Biochemist: What is the target, and where is the site?

Structural biologist: It is a GatB domain protein from Mycobacterium, possibly a single domain. The site spans helices and loops, mixing acidic and hydrophobic residues. Every structure and binding effect here is predicted rather than measured.

Biochemist: The target sequence is: MRDLVNAGAVELVAETVKHGASSKEARSWWGNFLVQKANEAGIGLDELAITPAQVAAVVRLVEGGKLSNKLAREVVAGVLAGEGEPEQVMTARGLELVRDDSLTQAAVDEALAANPDVAEKIRAARWLRRVRSSAR

The starting binder, a nanobody, is: EVKLVESGGGLVQPGGSLRLSCAASGSTSSIYLMGWYRQTPGKQRDLVADIYKGGYANYGDSVKGRFTISRDNTKNTVYLQMNSLKPEDTAVYYCYGRVSYRAVYWGQGTQVTVSS

This is the structural model for those sequences.
């Protein structure tokens, strides 16, 4: 029951939802990662160098499949550092997910040659691609 | 507390150029976004350009390709180079600086007049 109870946090969440983020994701960002960043910097949540509209933009990038949840934290960190807008930070840092249509096609081809464990092979390949794109 | 002071406005002929400056003083290390809005009488303020401390810049559609914003973080100063000026660029230009979602500071404004 540690929901966002202070009036500033509630308003930030509400404004994030107004910009198109789900209530669940808005509460998660402001109540977890961003609270942690504010505490580390010794400032109020409303004093962070990020706006509700920018948080909503990150949420939309994740929901639109352009960005993983893990890499979304790196985009937010870049925004907090003053690097630019969320999508521009994502592109400049090379964090955008590769569409895995080719990965899906490779998995289909593998299924024609292999047997019932194909779903796990597809899942493993997706994780490897994300690791390579974020690590280097 | 942040204080913003604009300079460089004035009268110029169509096709001419001006360079605006805006110097920030006070708690300036926390200003992550600086830029310019403009306002003509009877109209709302429109974004002209702004720039993040990391160098990423945004421009209003009507000024793209003609105006260039830049920022010197060591001097806490933002510059707006305005080329190919048109009569419709005539306005009061306001510097602004954003520290956080709710903490936005404004300069007093500087008049730019492009005479036809």
């Amino acid at each position: 029951m540690r929901d966002l109870v202070n009036a500033g946090a509630v308003e930030l969440v509400a404004e994030t939802v107004k910009h198109g983020a789900s209530s669940k994701e808005a509460r998660s960002w402001w109540g977890n990662f961003l609270v942690q960043k504010a505490n580390e910097a010794g400032i109020g949540l409303d004093e962070l160098a990020i706006t509700p509209a920018q948080v909503a933009a990150v949420v939309r990038l994740v929901e639109g499949g352009k960005l993983s949840n893990k890499l979304a934290r790196e985009v937010v960190a870049g925004v907090l550092a003053g690097e630019g807008e969320p999508e521009q930070v994502m592109t400049a840092r090379g964090l955008e997910l590769v569409r895995d249509d080719s990965l899906t096609q490779a998995a289909v081809d593998e299924a024609l040659a292999a047997n019932p464990d194909v779903a796990e092979k597809i899942r493993a390949a997706r994780w490897l691609r994300r690791v390579r794109s974020s690590a280097r | 507390e942040v204080k913003l002071v604009e300079s460089g406005g004035g009268l110029v002929q169509p096709g001419g150029s001006l360079r605006l400056s805006c110097a920030a003083s006070g708690s300036t290390s926390s200003i992550y976004l600086m830029g310019w809005y403009r306002q003509t009488p009877g109209k709302q303020r429109d974004l002209v350009a702004d720039i993040y401390k990391g160098g990423y810049a945004n421009y209003g559609d009507s000024v793209k390709g003609r105006f260039t914003i830049s920022r010197d973080n060591t001097k806490n100063t933002v510059y707006l180079q305005m080329n190919s000026l048109k009569p419709e660029d005539t306005a009061v230009y306001y510097c602004y600086g954003r520290v956080s979602y709710r903490a936005v500071y404004w300069g007093q404004g500087t008049q730019v007049t492009v005479s036809s």

Numbering is sequential along each chain, without an antibody scheme. What does the binder mutation Arg102Tyr do?

Structural biologist: Arg102, in CDR3, forms a salt bridge with target Glu11. The mutant scores above the start and becomes the running best. Tyrosine hydrogen-bonds to Glu11 and lies against it and target Leu12 and Asp46, so broader packing may explain the gain.

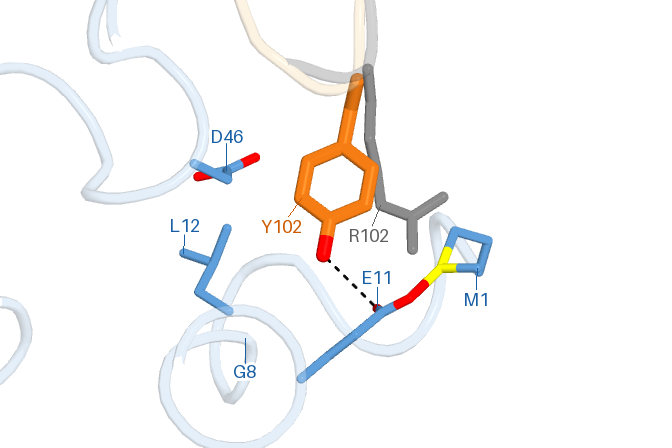
Arg102Tyr, with the old side chain gray, the new orange, and target residues including Glu11, Leu12 and Asp46 blue. In every panel, a dashed line is a polar contact in that particular model; only those that persist from model to model count as bonds in the text.

Biochemist: And Tyr32Met/Tyr56Val/Val99Ile?

Structural biologist: Tyr32 in CDR1 touches target Ala49, Tyr56 in CDR2 meets target Gly84 and hydrogen-bonds to Gln88, and Val99 in CDR3 grazes target residues 47–49. This is a predicted gain, and all three carry forward. Met32 adds target Gly82, Val56 and Ile99 make only light contact, and binder Asn58 now hydrogen-bonds to Gln88. No single mutation can take the credit.

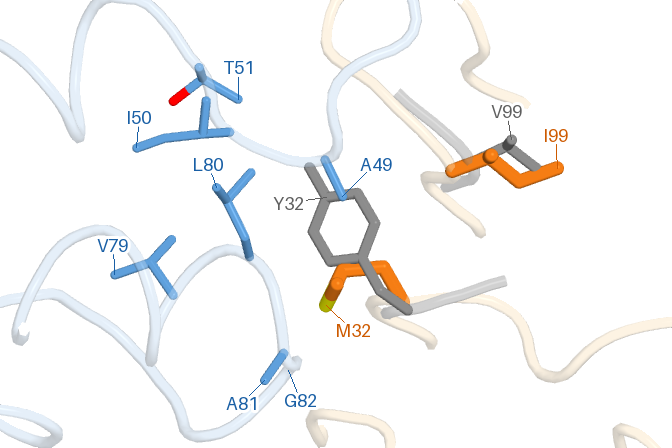
Tyr32Met/Val99Ile near target Ala49 and Gly82.

Biochemist: What about Arg98Gln/Tyr102Asn?

Structural biologist: Arg98 in CDR3 rests on target Thr51, and Tyr102 covers target Glu11, Leu12 and Asp46. The mutant scores far below the running best. Gln98 only brushes Thr51, and Asn102 only Asp46, suggesting that the shorter side chains lack reach.

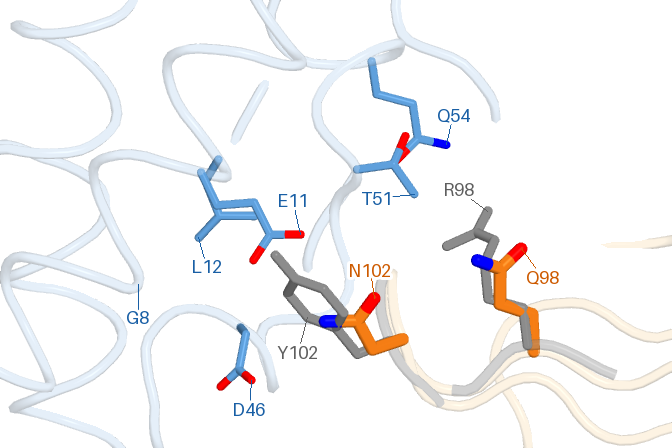
Arg98Gln/Tyr102Asn near target Glu11, Asp46 and Thr51.

Biochemist: How does Val56Gln/Asn58Ser/Tyr102Asn fare?

Structural biologist: Val56 skims target Glu83, Gly84 and Gln88, while Asn58 and Tyr102 hydrogen-bond to target Gln88 and Glu11. The predicted loss is large. Gln56 packs more closely, but both hydrogen bonds disappear, as does binder Met32's contact with target Gly82. Tyr102Asn, shared with the previous mutant, is a suspect.

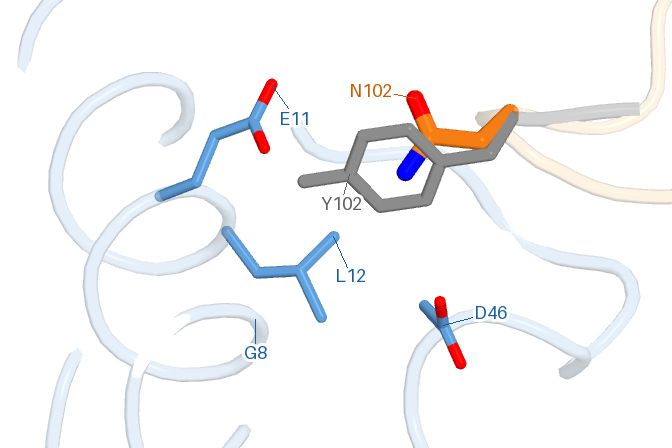
Tyr102Asn near target Glu11, Leu12 and Asp46.

Biochemist: And Lys53Ile/Arg98Gln?

Structural biologist: Lys53 in CDR2 touches target Gly82, and Arg98 target Thr51. The pair comes out behind in the prediction. Ile53 keeps Gly82, but binder Met32 loses it, and Gln98 hardly reaches Thr51. Removing two positive charges near an acidic surface may also cost something.

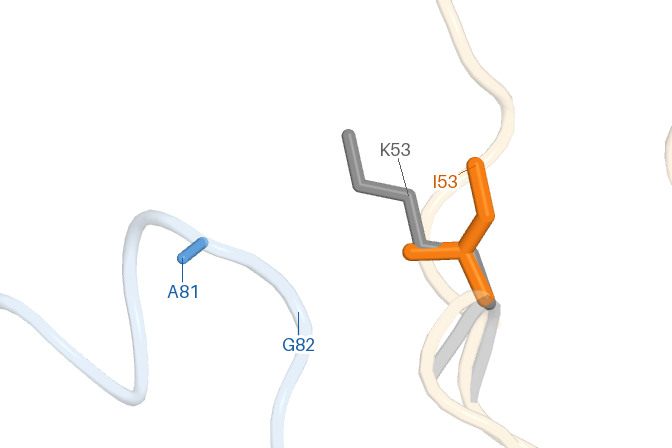
Lys53Ile beside target Ala81 and Gly82.

Biochemist: What happens with Tyr52Phe/Arg98Ile?

Structural biologist: Tyr52 in CDR2 hydrogen-bonds to target Gln54 and Glu85 and lies along Gly82, Gly84 and Glu85; Arg98 meets target Thr51. The mutant scores far below the running best. It has no reliable modelled placement, so contacts cannot explain why.

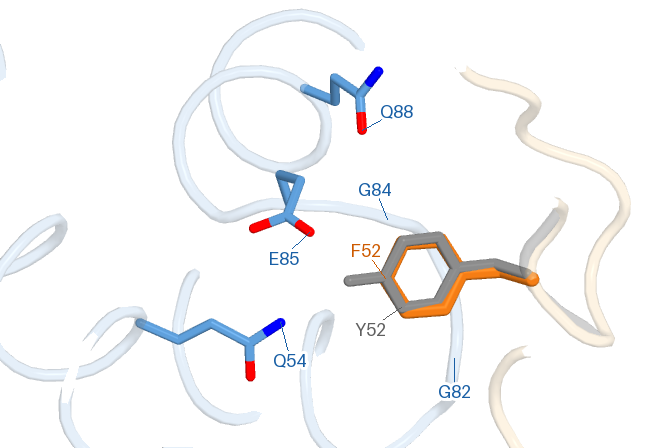
Tyr52Phe overlaid on the earlier pose, near target Gln54 and Glu85.

Biochemist: And Met32Gln/Arg98Ser/Tyr102Arg?

Structural biologist: On the target, Met32 touches Ala49 and Gly82, Arg98 touches Thr51, and Tyr102 covers the Glu11 patch. The result is a large predicted loss. The pose is uncertain, and the three effects cannot be separated.

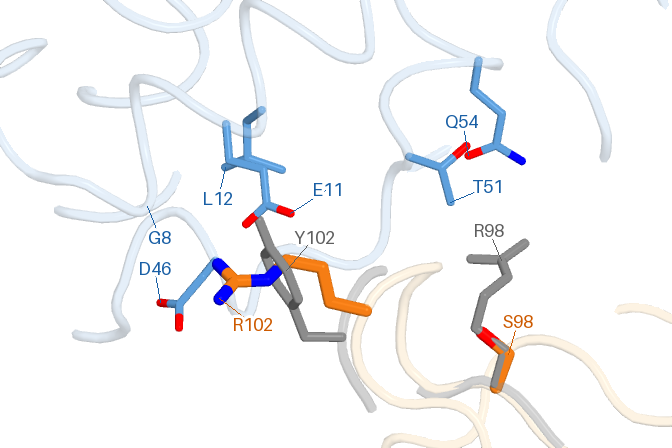
Arg98Ser/Tyr102Arg overlaid on the earlier pose, near target Glu11 and Thr51.

Biochemist: What of Gly54Lys/Ser100Trp/Tyr102Gly?

Structural biologist: Binder Gly54 shares a backbone-to-backbone hydrogen bond with target Gly82, Ser100 meets target Glu47, and Tyr102 bonds to target Glu11. This mutant falls far behind in the prediction, with no dependable pose. Crowding at the two small positions and loss of the ring are both plausible causes.

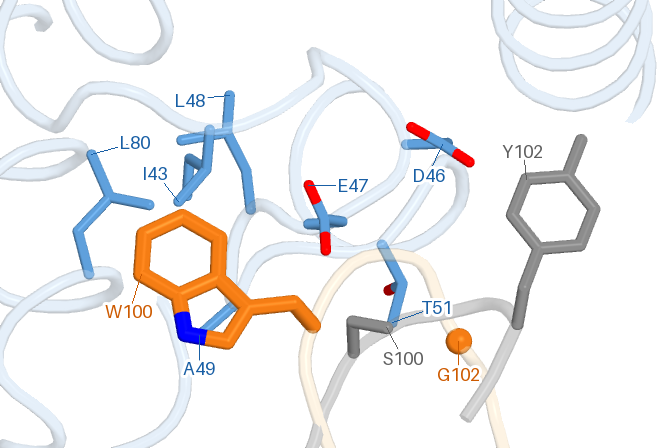
Ser100Trp/Tyr102Gly overlaid on the earlier pose, near target Asp46 and Glu47.

Biochemist: And Ser100Leu/Tyr102Asn?

Structural biologist: Ser100 sits against target Glu47, and Tyr102 against target Glu11, Leu12 and Asp46. Again the predicted loss is large. The new contacts are unresolved, but all three mutants containing Asn102 fare badly, strengthening that suspicion.

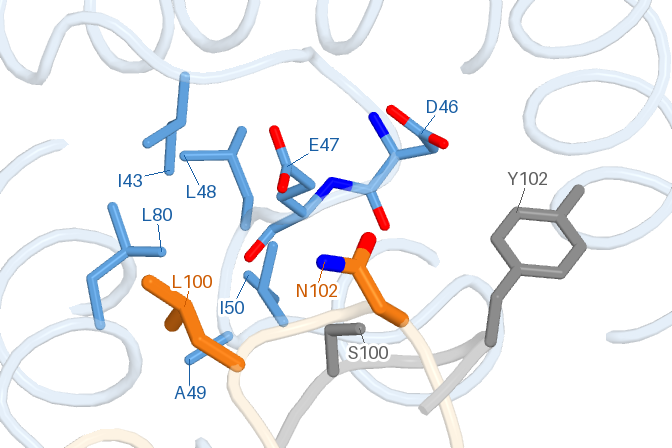
Ser100Leu/Tyr102Asn overlaid on the earlier pose, near target Asp46 and Glu47.

Biochemist: What does Tyr52Phe do alone?

Structural biologist: Tyr52 hydrogen-bonds to target Gln54 and Glu85. The mutant scores about level with the running best and is not kept. Phenylalanine gives up both bonds but still lies on target Gly84 and Glu85, and binder Val56 settles against Gly84. The hydroxyl seems dispensable, which points to Arg98Ile in the earlier pair's loss.

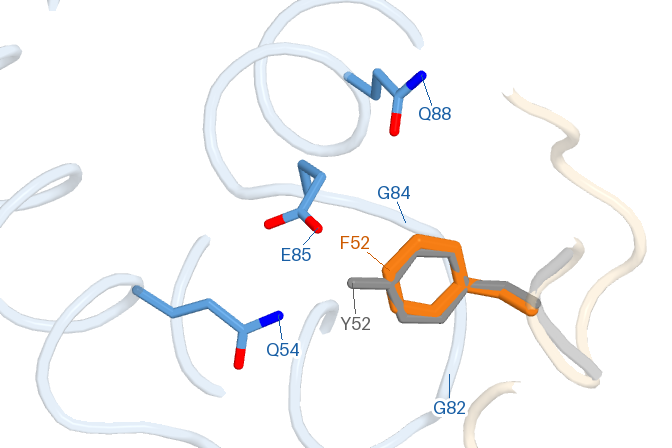
Tyr52Phe near target Gln54, Gly84 and Glu85.

Biochemist: And Tyr101His?

Structural biologist: Tyr101 in CDR3 packs against target Leu12, Thr51 and Pro52. This single mutation scores far below the running best. Histidine keeps Leu12 and Pro52 but loses Thr51; its smaller, more polar ring probably covers this largely hydrophobic patch less well.

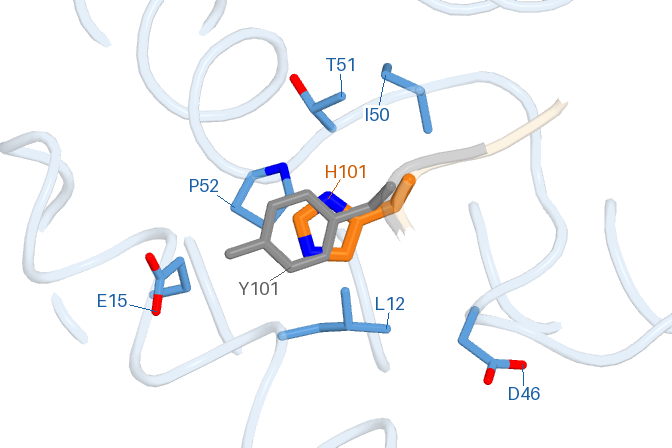
Tyr101His near target Leu12, Thr51 and Pro52.

Biochemist: How about Tyr52Trp/Tyr102Ser?

Structural biologist: Tyr52 lines the target's Gly82–Glu85 loop, and Tyr102 its Glu11 patch. The pair comes out far behind in the prediction. Trp52 keeps the packing without the hydrogen bonds, and binder Met32 loses target Gly82. Ser102 hydrogen-bonds to target Asp46, which may not make up for leaving Glu11 and Leu12.

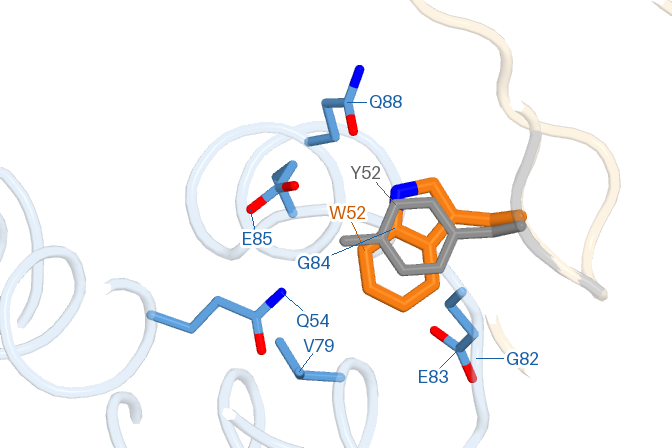
Tyr52Trp near target Gly82, Gly84 and Glu85.

Biochemist: And Ser100Gly/Tyr102Thr?

Structural biologist: Ser100 contacts target Glu47, while Tyr102 spans target Glu11, Leu12 and Asp46. A large predicted loss follows. Gly100 makes only glancing contacts, Thr102 just hydrogen-bonds to Asp46, and binder Lys53 loses target Gly82. Reduced packing is a likely cause.

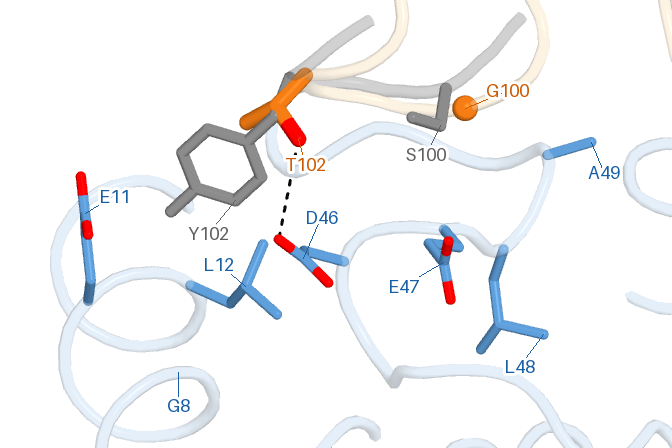
Ser100Gly/Tyr102Thr near target Glu11, Asp46 and Glu47.

Biochemist: What about Met32Tyr/Lys53Arg?

Structural biologist: Both old residues touch target Gly82, and Met32 also meets target Ala49. The mutant scores far below the running best. Tyr32 retains only Ala49, while Arg53 hydrogen-bonds to the backbone of target Ala81. Packing around Gly82 may matter more than that new bond.

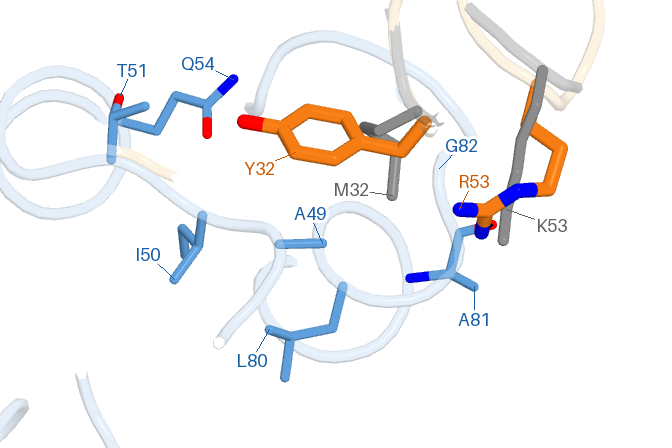
Met32Tyr/Lys53Arg near target Ala49, Ala81 and Gly82.

Biochemist: And Gly54Asn/Ile99Val/Tyr102Phe?

Structural biologist: Gly54 bonds to target Gly82, Ile99 grazes target Ala49, and Tyr102 bonds to target Glu11. The prediction puts this mutant far behind. Asn54 bonds instead to the backbone of target Glu83, binder Met32 and Lys53 both leave Gly82, and Val99 stays peripheral. Phe102 keeps the ring's packing without its hydrogen bond. Either the disturbance around Gly82 or the missing hydroxyl could be responsible.

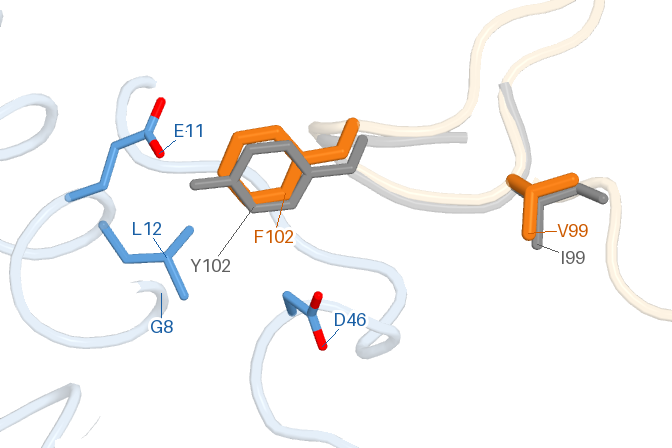
Ile99Val/Tyr102Phe with target Glu11, Leu12 and Asp46.

Biochemist: How does Tyr52Phe/Val104Lys fare?

Structural biologist: Tyr52 bonds to target Gln54 and Glu85; Val104 in CDR3 has no lasting target contact. The pair comes out ahead in the prediction and becomes the running best. Phe52 lies on target Gly84 and Glu85, binder Val56 closes on Gly84, and Lys104 finds no steady partner. Since Tyr52Phe alone is neutral, the lysine appears to help. Contacts do not explain how, though long-range attraction to the acidic site is possible.

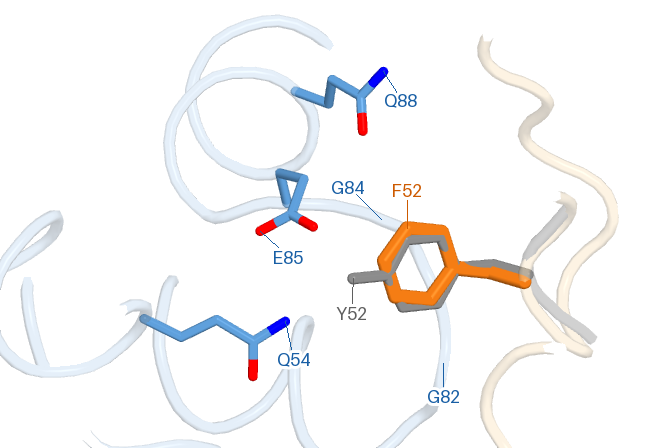
Tyr52Phe beside target Gly84 and Glu85.

Biochemist: And Tyr102Arg?

Structural biologist: Tyr102 hydrogen-bonds to target Glu11 and also covers Leu12 and Asp46. The prediction is essentially unchanged, so tyrosine stays. Arginine forms salt bridges with Glu11 and Asp46 and packs against the latter, which may offset losing the ring. Tyrosine's earlier advantage apparently depends on the rest of the binder.

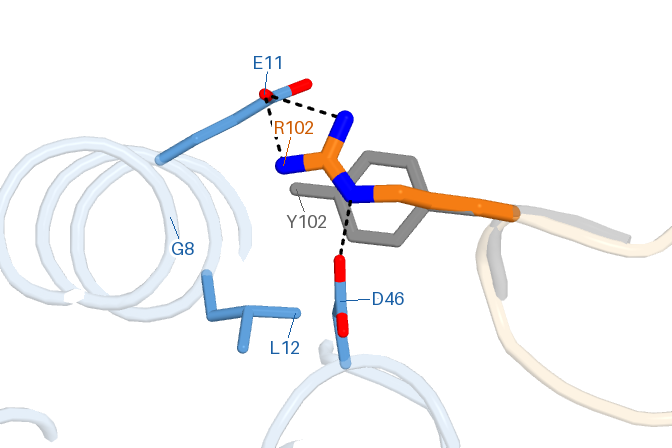
Tyr102Arg near target Glu11, Leu12 and Asp46.

Biochemist: Which design is best overall?

Structural biologist: The one carrying Tyr32Met/Tyr52Phe/Tyr56Val/Val99Ile/Arg102Tyr/Val104Lys. It scores far above the start, with a confidently predicted interface.

Its sequence is: EVKLVESGGGLVQPGGSLRLSCAASGSTSSIMLMGWYRQTPGKQRDLVADIFKGGVANYGDSVKGRFTISRDNTKNTVYLQMNSLKPEDTAVYYCYGRISYYAKYWGQGTQVTVSS

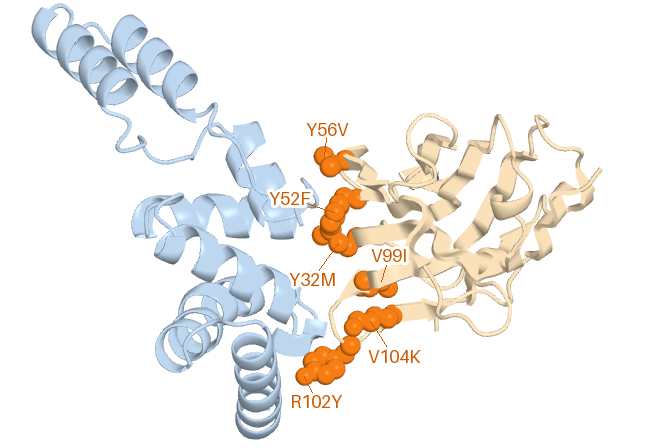
The final complex, with the target pale blue, the binder pale orange, and side chains that differ from the start as orange spheres.

Biochemist: What does this target want from a binder?

Structural biologist: In CDR3, the predictions favor Tyr101 against target Leu12, Glu15, Thr51 and Pro52, with Arg98 on Thr51 and a small Ser100 beside target Glu47. Position 102 suits a side chain that reaches and bonds to target Glu11, either tyrosine or, in the final background, arginine.

In the other loops, they favor Met32, Lys53 and Gly54 gathered around target Gly82, a phenylalanine or tyrosine ring at 52 over target Gly84 and Glu85, and Asn58 bonded to target Gln88. Away from direct contact, binder Lys104 seems useful.

They most clearly disfavor histidine at 101. Small residues at 102 and replacements of Gly54, Arg98 or Ser100 also accompany predicted losses, although that evidence comes only from combined mutations.